The starting design is a 73-residue minibinder set against a MaoC-like domain-containing protein from Psychrobacillus.

Target sequence: MNFIRQPNTTISRTLYETDIALFRTLSGNGNLEKALFADNRQLVMLAIGILNRTFNLEEFLVAVVAQKWKFYRKVKIGETLSVAYQILDNKTFGNKRYKYDIKIDLIVEENIVGAGIWGIMLNSKL

Starting binder sequence: NDDAELNDEEALEFLERLKKIKYPSPSQLKTATRILLSPIISPAVKRRARKVASAAYIGGPRGESQLEMLESQ

The two are predicted to dock like this:
Amino acid sequence: MNFIRQPNTTISRTLYETDIALFRTLSGNGNLEKALFADNRQLVMLAIGILNRTFNLEEFLVAVVAQKWKFYRKVKIGETLSVAYQILDNKTFGNKRYKYDIKIDLIVEENIVGAGIWGIMLNSKL
Amino acid sequence: NDDAELNDEEALEFLERLKKIKYPSPSQLKTATRILLSPIISPAVKRRARKVASAAYIGGPRGESQLEMLESQ
Repeated sequence: MNFIRQPNTTISRTLYETDIALFRTLSGNGNLEKALFADNRQLVMLAIGILNRTFNLEEFLVAVVAQKWKFYRKVKIGETLSVAYQILDNKTFGNKRYKYDIKIDLIVEENIVGAGIWGIMLNSKL
Repeated sequence: NDDAELNDEEALEFLERLKKIKYPSPSQLKTATRILLSPIISPAVKRRARKVASAAYIGGPRGESQLEMLESQ
């Protein structure tokens, strides 16, 4: 059994008011006068962005096949998000298709504020 | 100027630059938001802006579909 050595190092991302404003505009939820906290869905997009850049997935991603998330507390403007990840499973299909299930922890100041499983299909092995 | 609204051409030029940015700045996120909310930007350019801004968060072309998947919850 091969141990897949994956970097757990992630790039941290500080949440600014402009992040919140953009996400609300993209999601169509309108503008709130007091946008102190990120939408939980925004945290997922930021975390996936960190992982895509860590794995350089842009060229290899065929599909996002599943995701499931839980959130334990809200994240506010000025807090810095980082991501811990672990590849839980991988499967090889014909025609160079590789499915990965990745456990993701959302971290602020060493506390897990959310967690999920992200299922992706790639056309190259990680 | 801070009060100037971008037209379609200026917005498209900005979006081509934003596509290449690994970590958008607060100023770039503000500009993207203004494009999405602008009364003078065409629906076609706004659709392009949504794809580009979503991709900037995801770091790849799946940004908009990822957002749609999350919104269906």

The binder's second helix lies across target L22, T25 and L26. Its third reaches target L26, M45, I48 and R53, and its fourth runs past target R41, V44, V64 and Q67. Every structure and binding effect here is computed, and none is measured. Each mutant carries substitutions in the binder and is compared with the parent sequence, the best design up to that point.

Binder R50, in the third helix, rests against target L26. Would we regret ordering R50V?

Result: Probably, since predicted binding gets much worse. The mutant has no reliably modelled pose, so we cannot read its contacts. A short, branched valine may lack the reach that arginine has here.

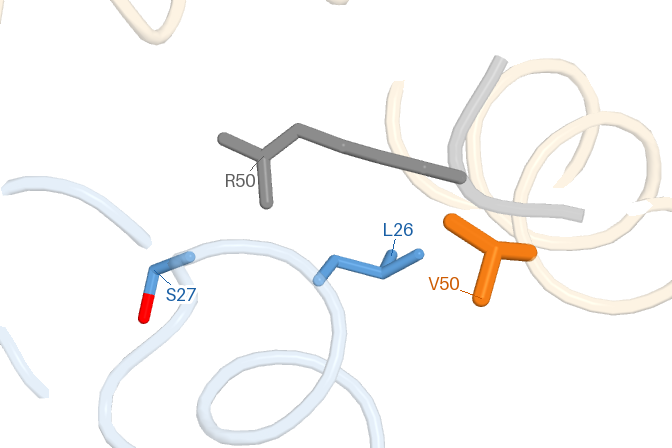
R50V beside target L26 and S27, with the old side chain gray, the new one orange and target residues blue. Each close-up shows one of several predicted models, with close polar atoms joined by dashes; some don't hold up in repeat predictions, and the text doesn't count them.

Binder G60 sits in a loop and only grazes target E58. Suppose someone swaps in G60R. Is that an upgrade?

Result: No, it is a predicted downgrade. Arginine near glutamate sounds attractive, but no trustworthy pose emerges. The loop may need the backbone freedom of glycine.

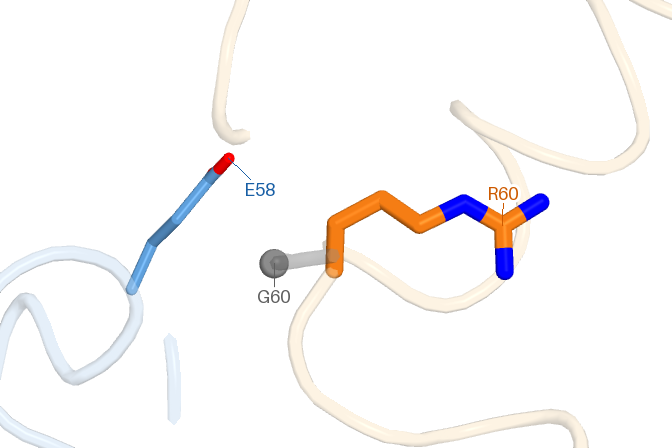
G60R beside target E58.

Binder L36, in the second helix, lies against target T25 and L26. What is the verdict on L36S?

Result: Unfavorable, with far weaker predicted binding. Again the pose is uncertain. Serine is small and polar, and probably leaves this nonpolar patch uncovered.

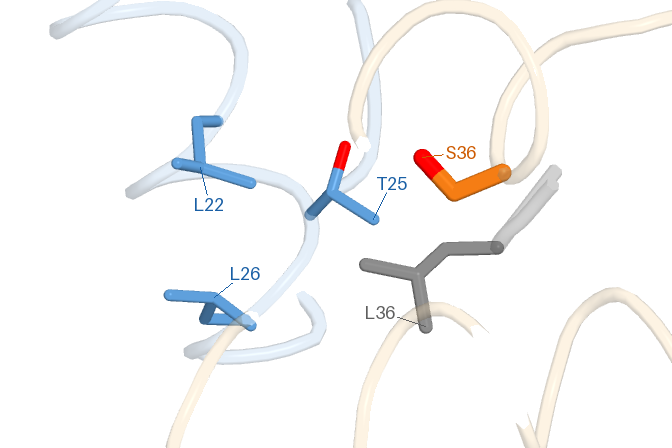
L36S with target L22, T25 and L26.

Binder Q66, in the fourth helix, touches target I48 and hydrogen-bonds to target Q67. Would Q66Y outcompete the parent sequence?

Result: Yes, and by a wide predicted margin. Tyrosine contacts target I48, E58, V64 and W118 and hydrogen-bonds to target E58. Its ring likely fills a largely nonpolar hollow better than glutamine does, while keeping a polar tip. Q66Y joins the parent sequence.

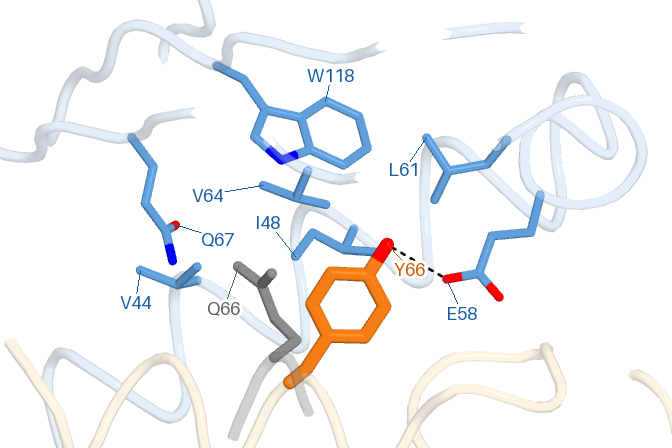
Q66Y among target I48, E58, V64, Q67 and W118.

Binder I58, in the third helix, touches target M45. Binder R62, in the following loop, forms a salt bridge with target E58 and a hydrogen bond to the backbone of target L61. Would we be sorry to have ordered I58F with R62N?

Result: Probably, as predicted binding declines. Phenylalanine still meets target M45. Asparagine hydrogen-bonds to target E58 but gives up the salt bridge and the grip on target L61, and binder Y66 leaves target W118. These losses may matter, but we cannot blame either substitution alone.

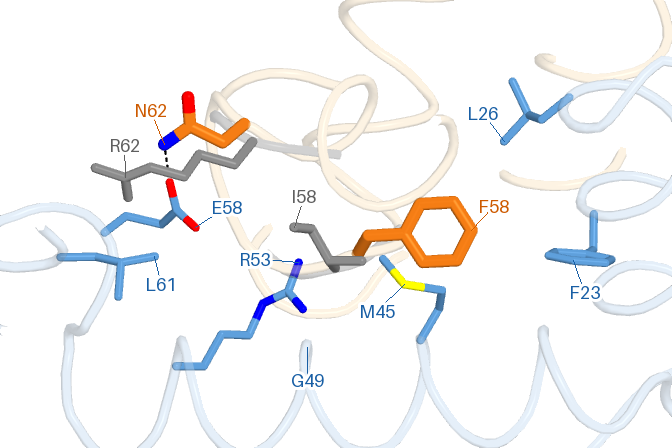
I58F and R62N with target M45, E58 and L61.

Binder L67, in the fourth helix, nestles among target F23, L26 and M45. Would swapping in L67F be a step up?

Result: No, the prediction is a step down. Phenylalanine keeps those neighbors and adds target S27, but binder Y66 loses target V64 and W118. The larger ring may nudge the helix out of its best position.

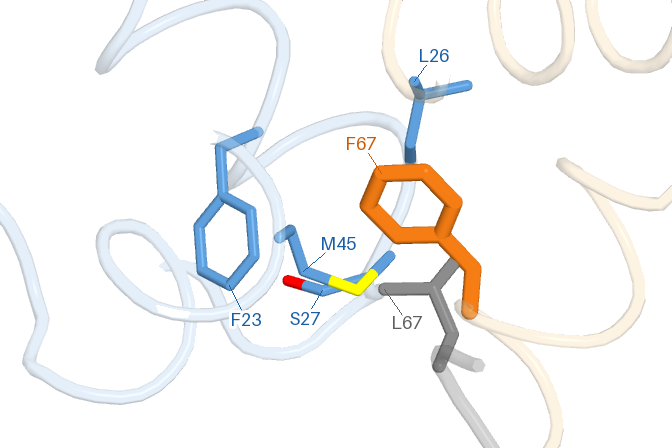
L67F among target F23, L26, S27 and M45.

Binder I58 touches target M45, while binder E71, in the fourth helix, hardly reaches target S27 and R41. How should we judge I58F with E71L?

Result: Favorably, because predicted binding is stronger. Binder F58 contacts target M45 and I48, and its backbone hydrogen-bonds to target N52. Binder L71 settles against target S27 and R41. Added nonpolar contact plausibly helps, though the credit belongs to the pair. Both are carried forward.

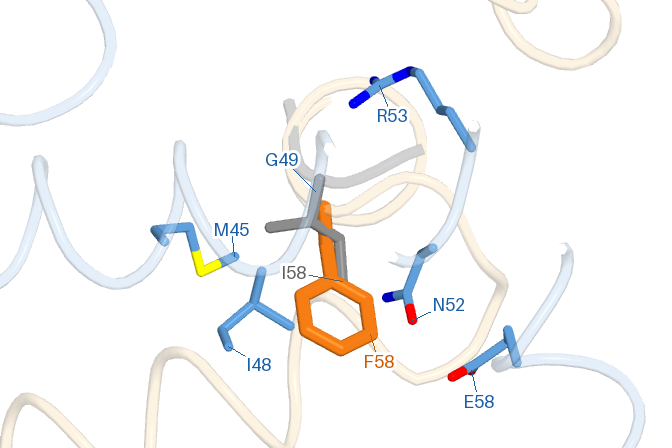
I58F with target M45, I48, N52 and E58.

Binder P24, in a loop, brushes target R53, and binder L71 leans on target S27 and R41. Would P24F with L71F beat the parent sequence?

Result: No, it is expected to lose badly. Binder F24 finds no lasting contact. Binder F71 adds target F23, but binder L67 loses target M45 and binder K22 no longer rests against target R53. A loop loosened by losing proline, crowding by the ring at 71, or both could be responsible.

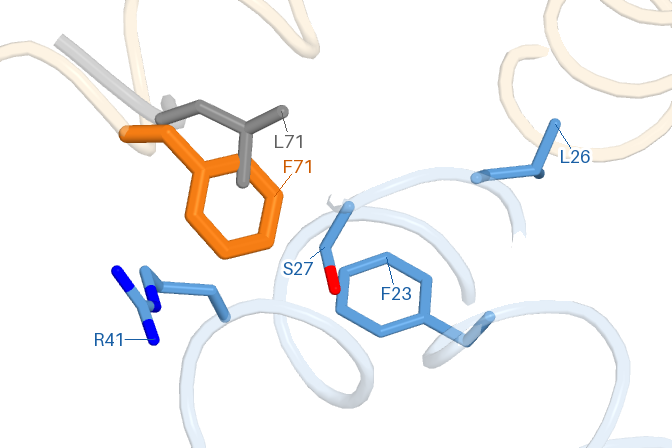
L71F with target F23, L26, S27 and R41.

In the current parent sequence, binder R50 both touches target L26 and hydrogen-bonds to its backbone. Is R50M an order we would regret?

Result: Very likely, since predicted binding falls steeply. Methionine keeps the contact with target L26 but cannot donate the hydrogen bond. Taken with valine, this suggests that length alone is insufficient and arginine's polar end matters.

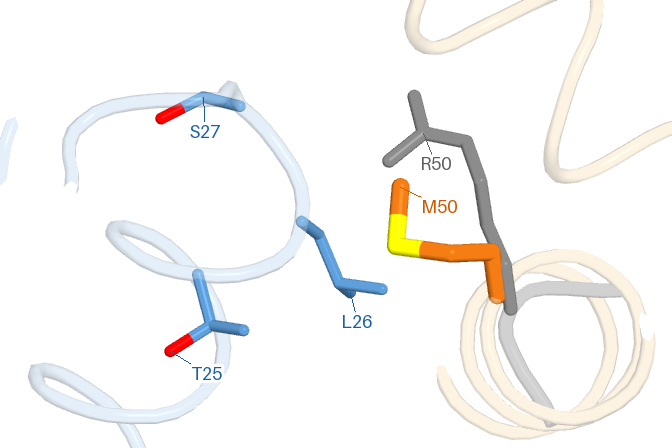
R50M beside target T25, L26 and S27.

In the third helix, binder S54 skims target L26 and M45. Binder Y57 contacts target Q42, M45 and L46, with a hydrogen bond to the first. Suppose we install S54V and Y57D. Is that an upgrade?

Result: No, it is a large predicted downgrade. Valine meets target L26. Aspartate forms a salt bridge with target R13, but sits near the like charge of target D19 and abandons tyrosine's contacts. Charge in a mostly nonpolar site is a plausible culprit, although valine's share is unknown.

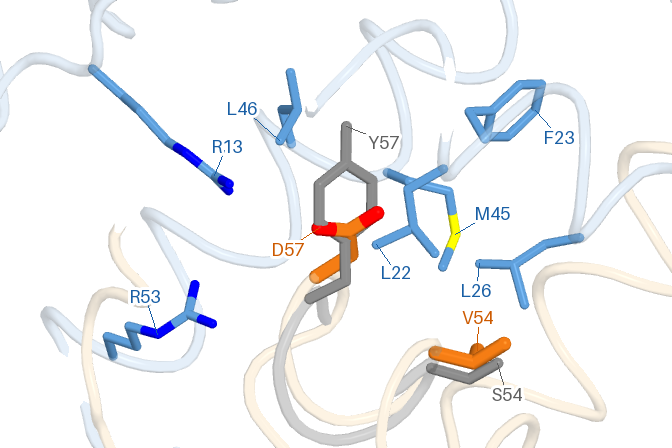
Y57D and S54V with target R13, L26, M45 and L46.

Consider binder Y57 again, lying against target Q42, M45 and L46. What is the verdict on Y57M?

Result: Favorable, with stronger predicted binding. Methionine contacts target F23 and M45 and does without the hydrogen bond. A flexible, nonpolar chain may fit here better than a rigid ring or a charged group. Y57M enters the parent sequence.

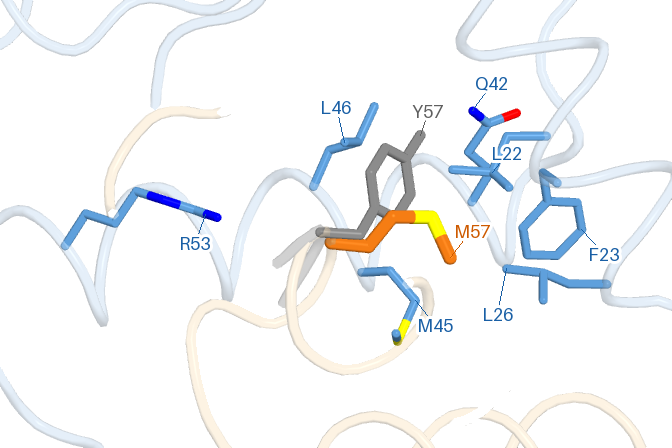
Y57M among target F23, Q42, M45 and L46.

Binder L70, in the fourth helix, covers target R41, V44 and M45. Could L70D outcompete the parent sequence?

Result: No, it is predicted to fall far behind. Aspartate makes no persistent contact, even with target R41 nearby, and binder Y66 loses target V44, V64 and Q67. This site appears to reward nonpolar cover more than an opposite charge.

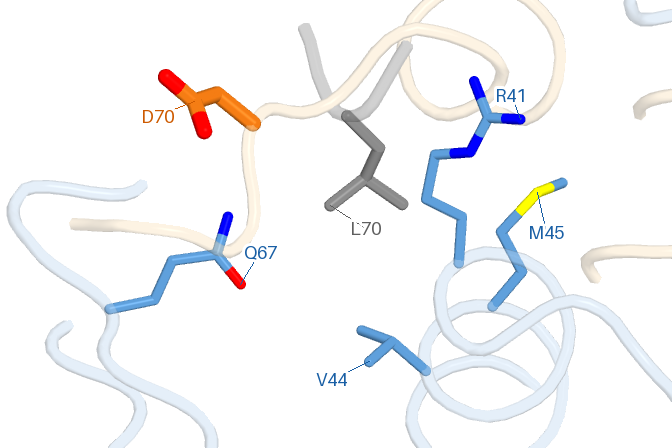
L70D with target R41, V44, M45 and Q67.

Binder A56, in the third helix, hydrogen-bonds through its backbone to target R53, and binder G60 lies at the fringe of target E58. Would we regret A56S with G60N?

Result: Probably, for predicted binding weakens. Serine preserves the backbone bond, and asparagine adds a hydrogen bond to the backbone of target L57. However, binder F58 loses target E58, and binder R62 loses its backbone bond to that residue. This fits a loop that prefers glycine, though serine may contribute.

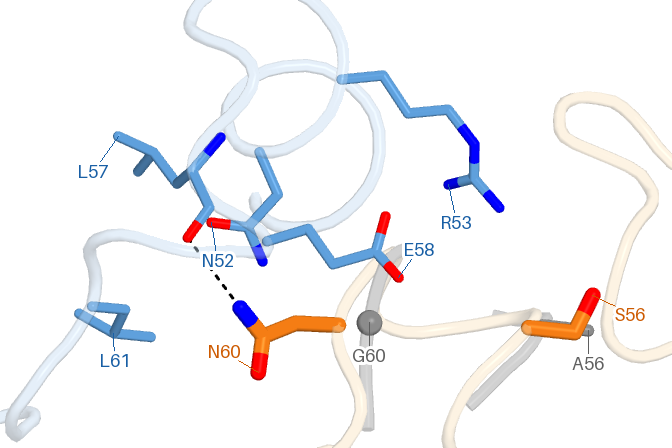
G60N and A56S with target R53, L57 and E58.

Binder K22, in a loop, lies along target R53 and bonds to it through the backbone. Binder L70 covers target R41, V44 and M45. If someone swaps in K22Q and L70Y, is that an improvement?

Result: No, binding is predicted to suffer. Glutamine retains lysine's contacts, and tyrosine keeps leucine's while adding a hydrogen bond to target Q67. Binder Y66, however, loses its hydrogen bond to target W118. The neighboring tyrosines may compete, but this pair cannot settle the cause.

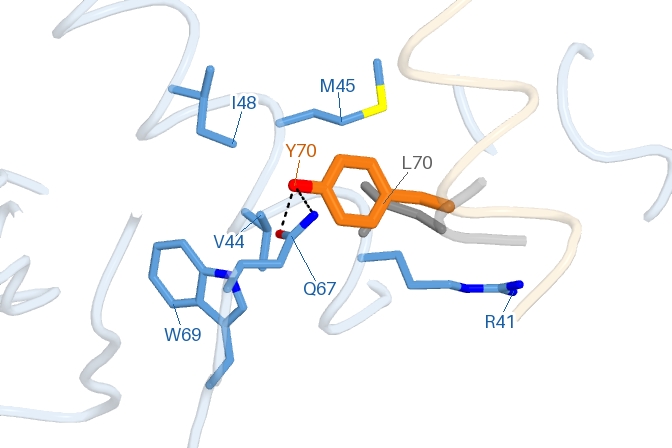
L70Y with target R41, V44, M45 and Q67.

Now leave binder K22 alone and change only L70, the leucine over target R41, V44 and M45. What is the ruling on L70Y by itself?

Result: Unfavorable, with weaker predicted binding, so this substitution needs no partner to do harm. The ring contacts target V44, M45 and I48 and hydrogen-bonds to target Q67. Binder Y66 loses both that bond and its contact with target V44. The newcomer seems to displace its neighbor.

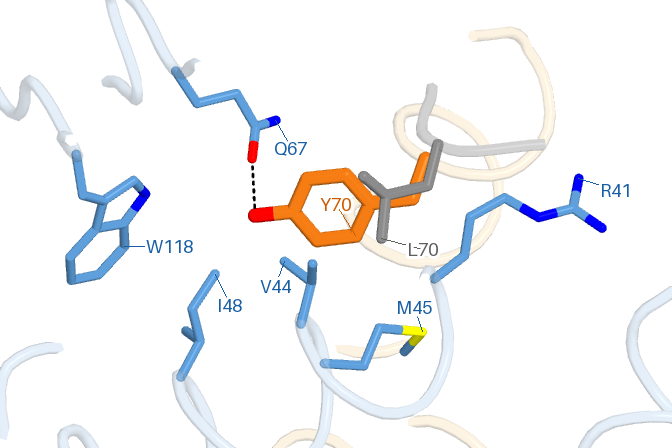
L70Y alone, with target V44, M45, I48 and Q67.

Binder R62 now touches target E58, L61 and V62, with hydrogen bonds to the first two. Would R62N win against the parent sequence?

Result: Plausibly not, as the two are predicted to be evenly matched. Asparagine hydrogen-bonds to target E58 and still touches target L61, which apparently suffices. Its earlier pairing with I58F was in a different background, where arginine had a salt bridge to lose. The parent sequence keeps R62.

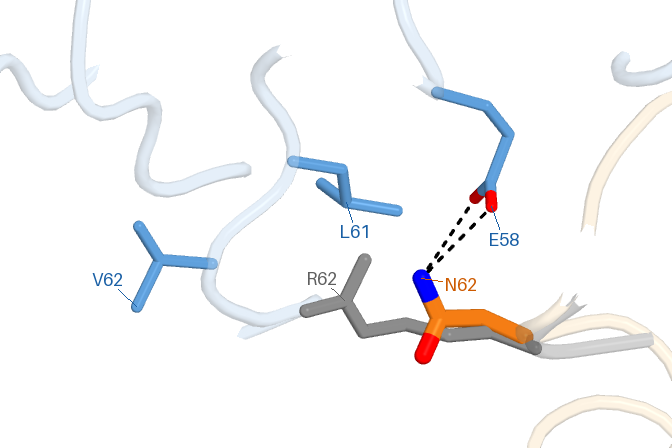
R62N with target E58, L61 and V62.

Binder L36 lies on target T25 and L26, and the backbone of binder A56 bonds to target R53. Would we regret ordering L36E with A56V?

Result: Probably, since modelled binding gets worse. Valine keeps the backbone bond, but glutamate scarcely reaches target T25 and L26, and binder L29 loses target L22. As with serine, a polar group at 36 likely covers the patch poorly, though valine's effect is not separated.

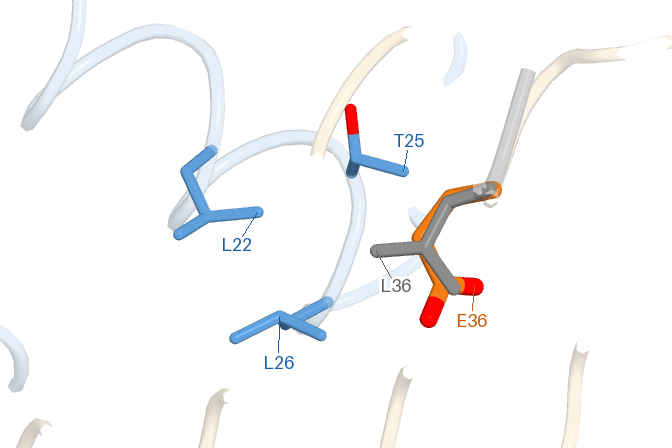
L36E with target L22, T25 and L26.

Stay with binder L36 and its neighbors, target T25 and L26. Suppose we swap in L36I. Is that an upgrade?

Result: No, the prediction is more of a wash. Isoleucine keeps target T25 and lets go of target L26, while binder T33 and R50 pick up contacts with target T25. Similar size and nonpolar character seem sufficient. Leucine stays.

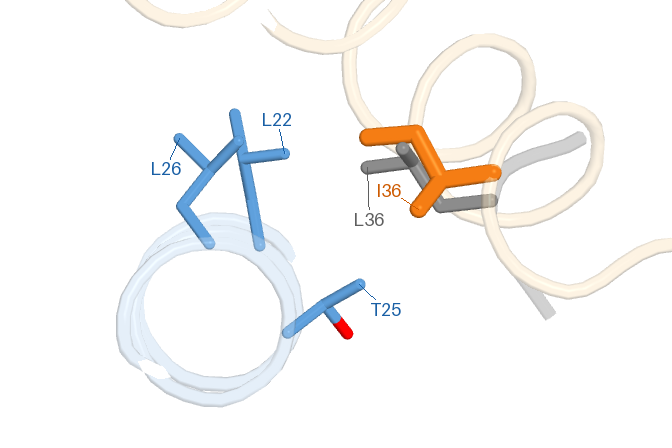
L36I with target L22, T25 and L26.

Binder R50 touches target L26 and donates a hydrogen bond to its backbone. What is the verdict on R50E?

Result: Unfavorable, as predicted binding is weaker. Glutamate still touches target L26 but, like valine and methionine, has no side-chain donor for a backbone carbonyl. The contacts do not explain why it costs less than methionine.

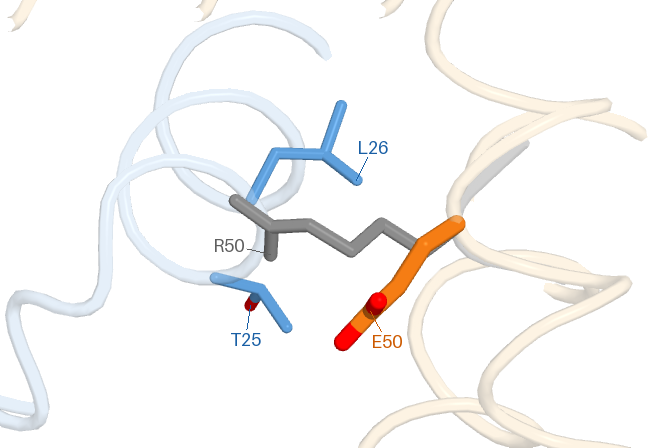
R50E beside target T25 and L26.

The best design overall carries Y57M, I58F, Q66Y and E71L. It has a confidently modelled interface and is predicted to bind far better than the start.

Final binder sequence: NDDAELNDEEALEFLERLKKIKYPSPSQLKTATRILLSPIISPAVKRRARKVASAAMFGGPRGESYLEMLLSQ

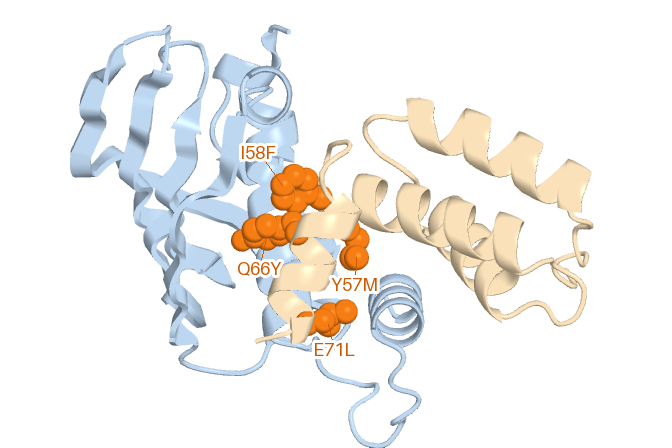
The whole final complex, with the target pale blue, the binder pale orange and side chains that differ from the start as orange spheres.

So what does this target want? The predictions favor well-fitted nonpolar cover over target F23, L26, V44, M45 and I48. On the binder, that means methionine at 57, leucine at 67 and 70, and leucine or isoleucine at 36 against target T25. Phenylalanine at 58 and leucine at 71 are favored as a pair. The largest predicted gain comes from tyrosine at 66, whose ring lies against target I48 and V64 while its hydroxyl finds polar partners.

Around this core, the predictions favor arginine at binder position 50, bonding to the backbone of target L26, and glycine at 60. Position 62 accepts arginine or asparagine in the final background. They argue against polar or acidic replacements at 36 and 70, against aromatic rings at 67 and 70 that disturb binder Y66, and, less certainly because they come in pairs, against aspartate at 57 and phenylalanine at 24 or 71. An extra hydrogen bond or salt bridge seems a poor bargain when it costs the surrounding fit.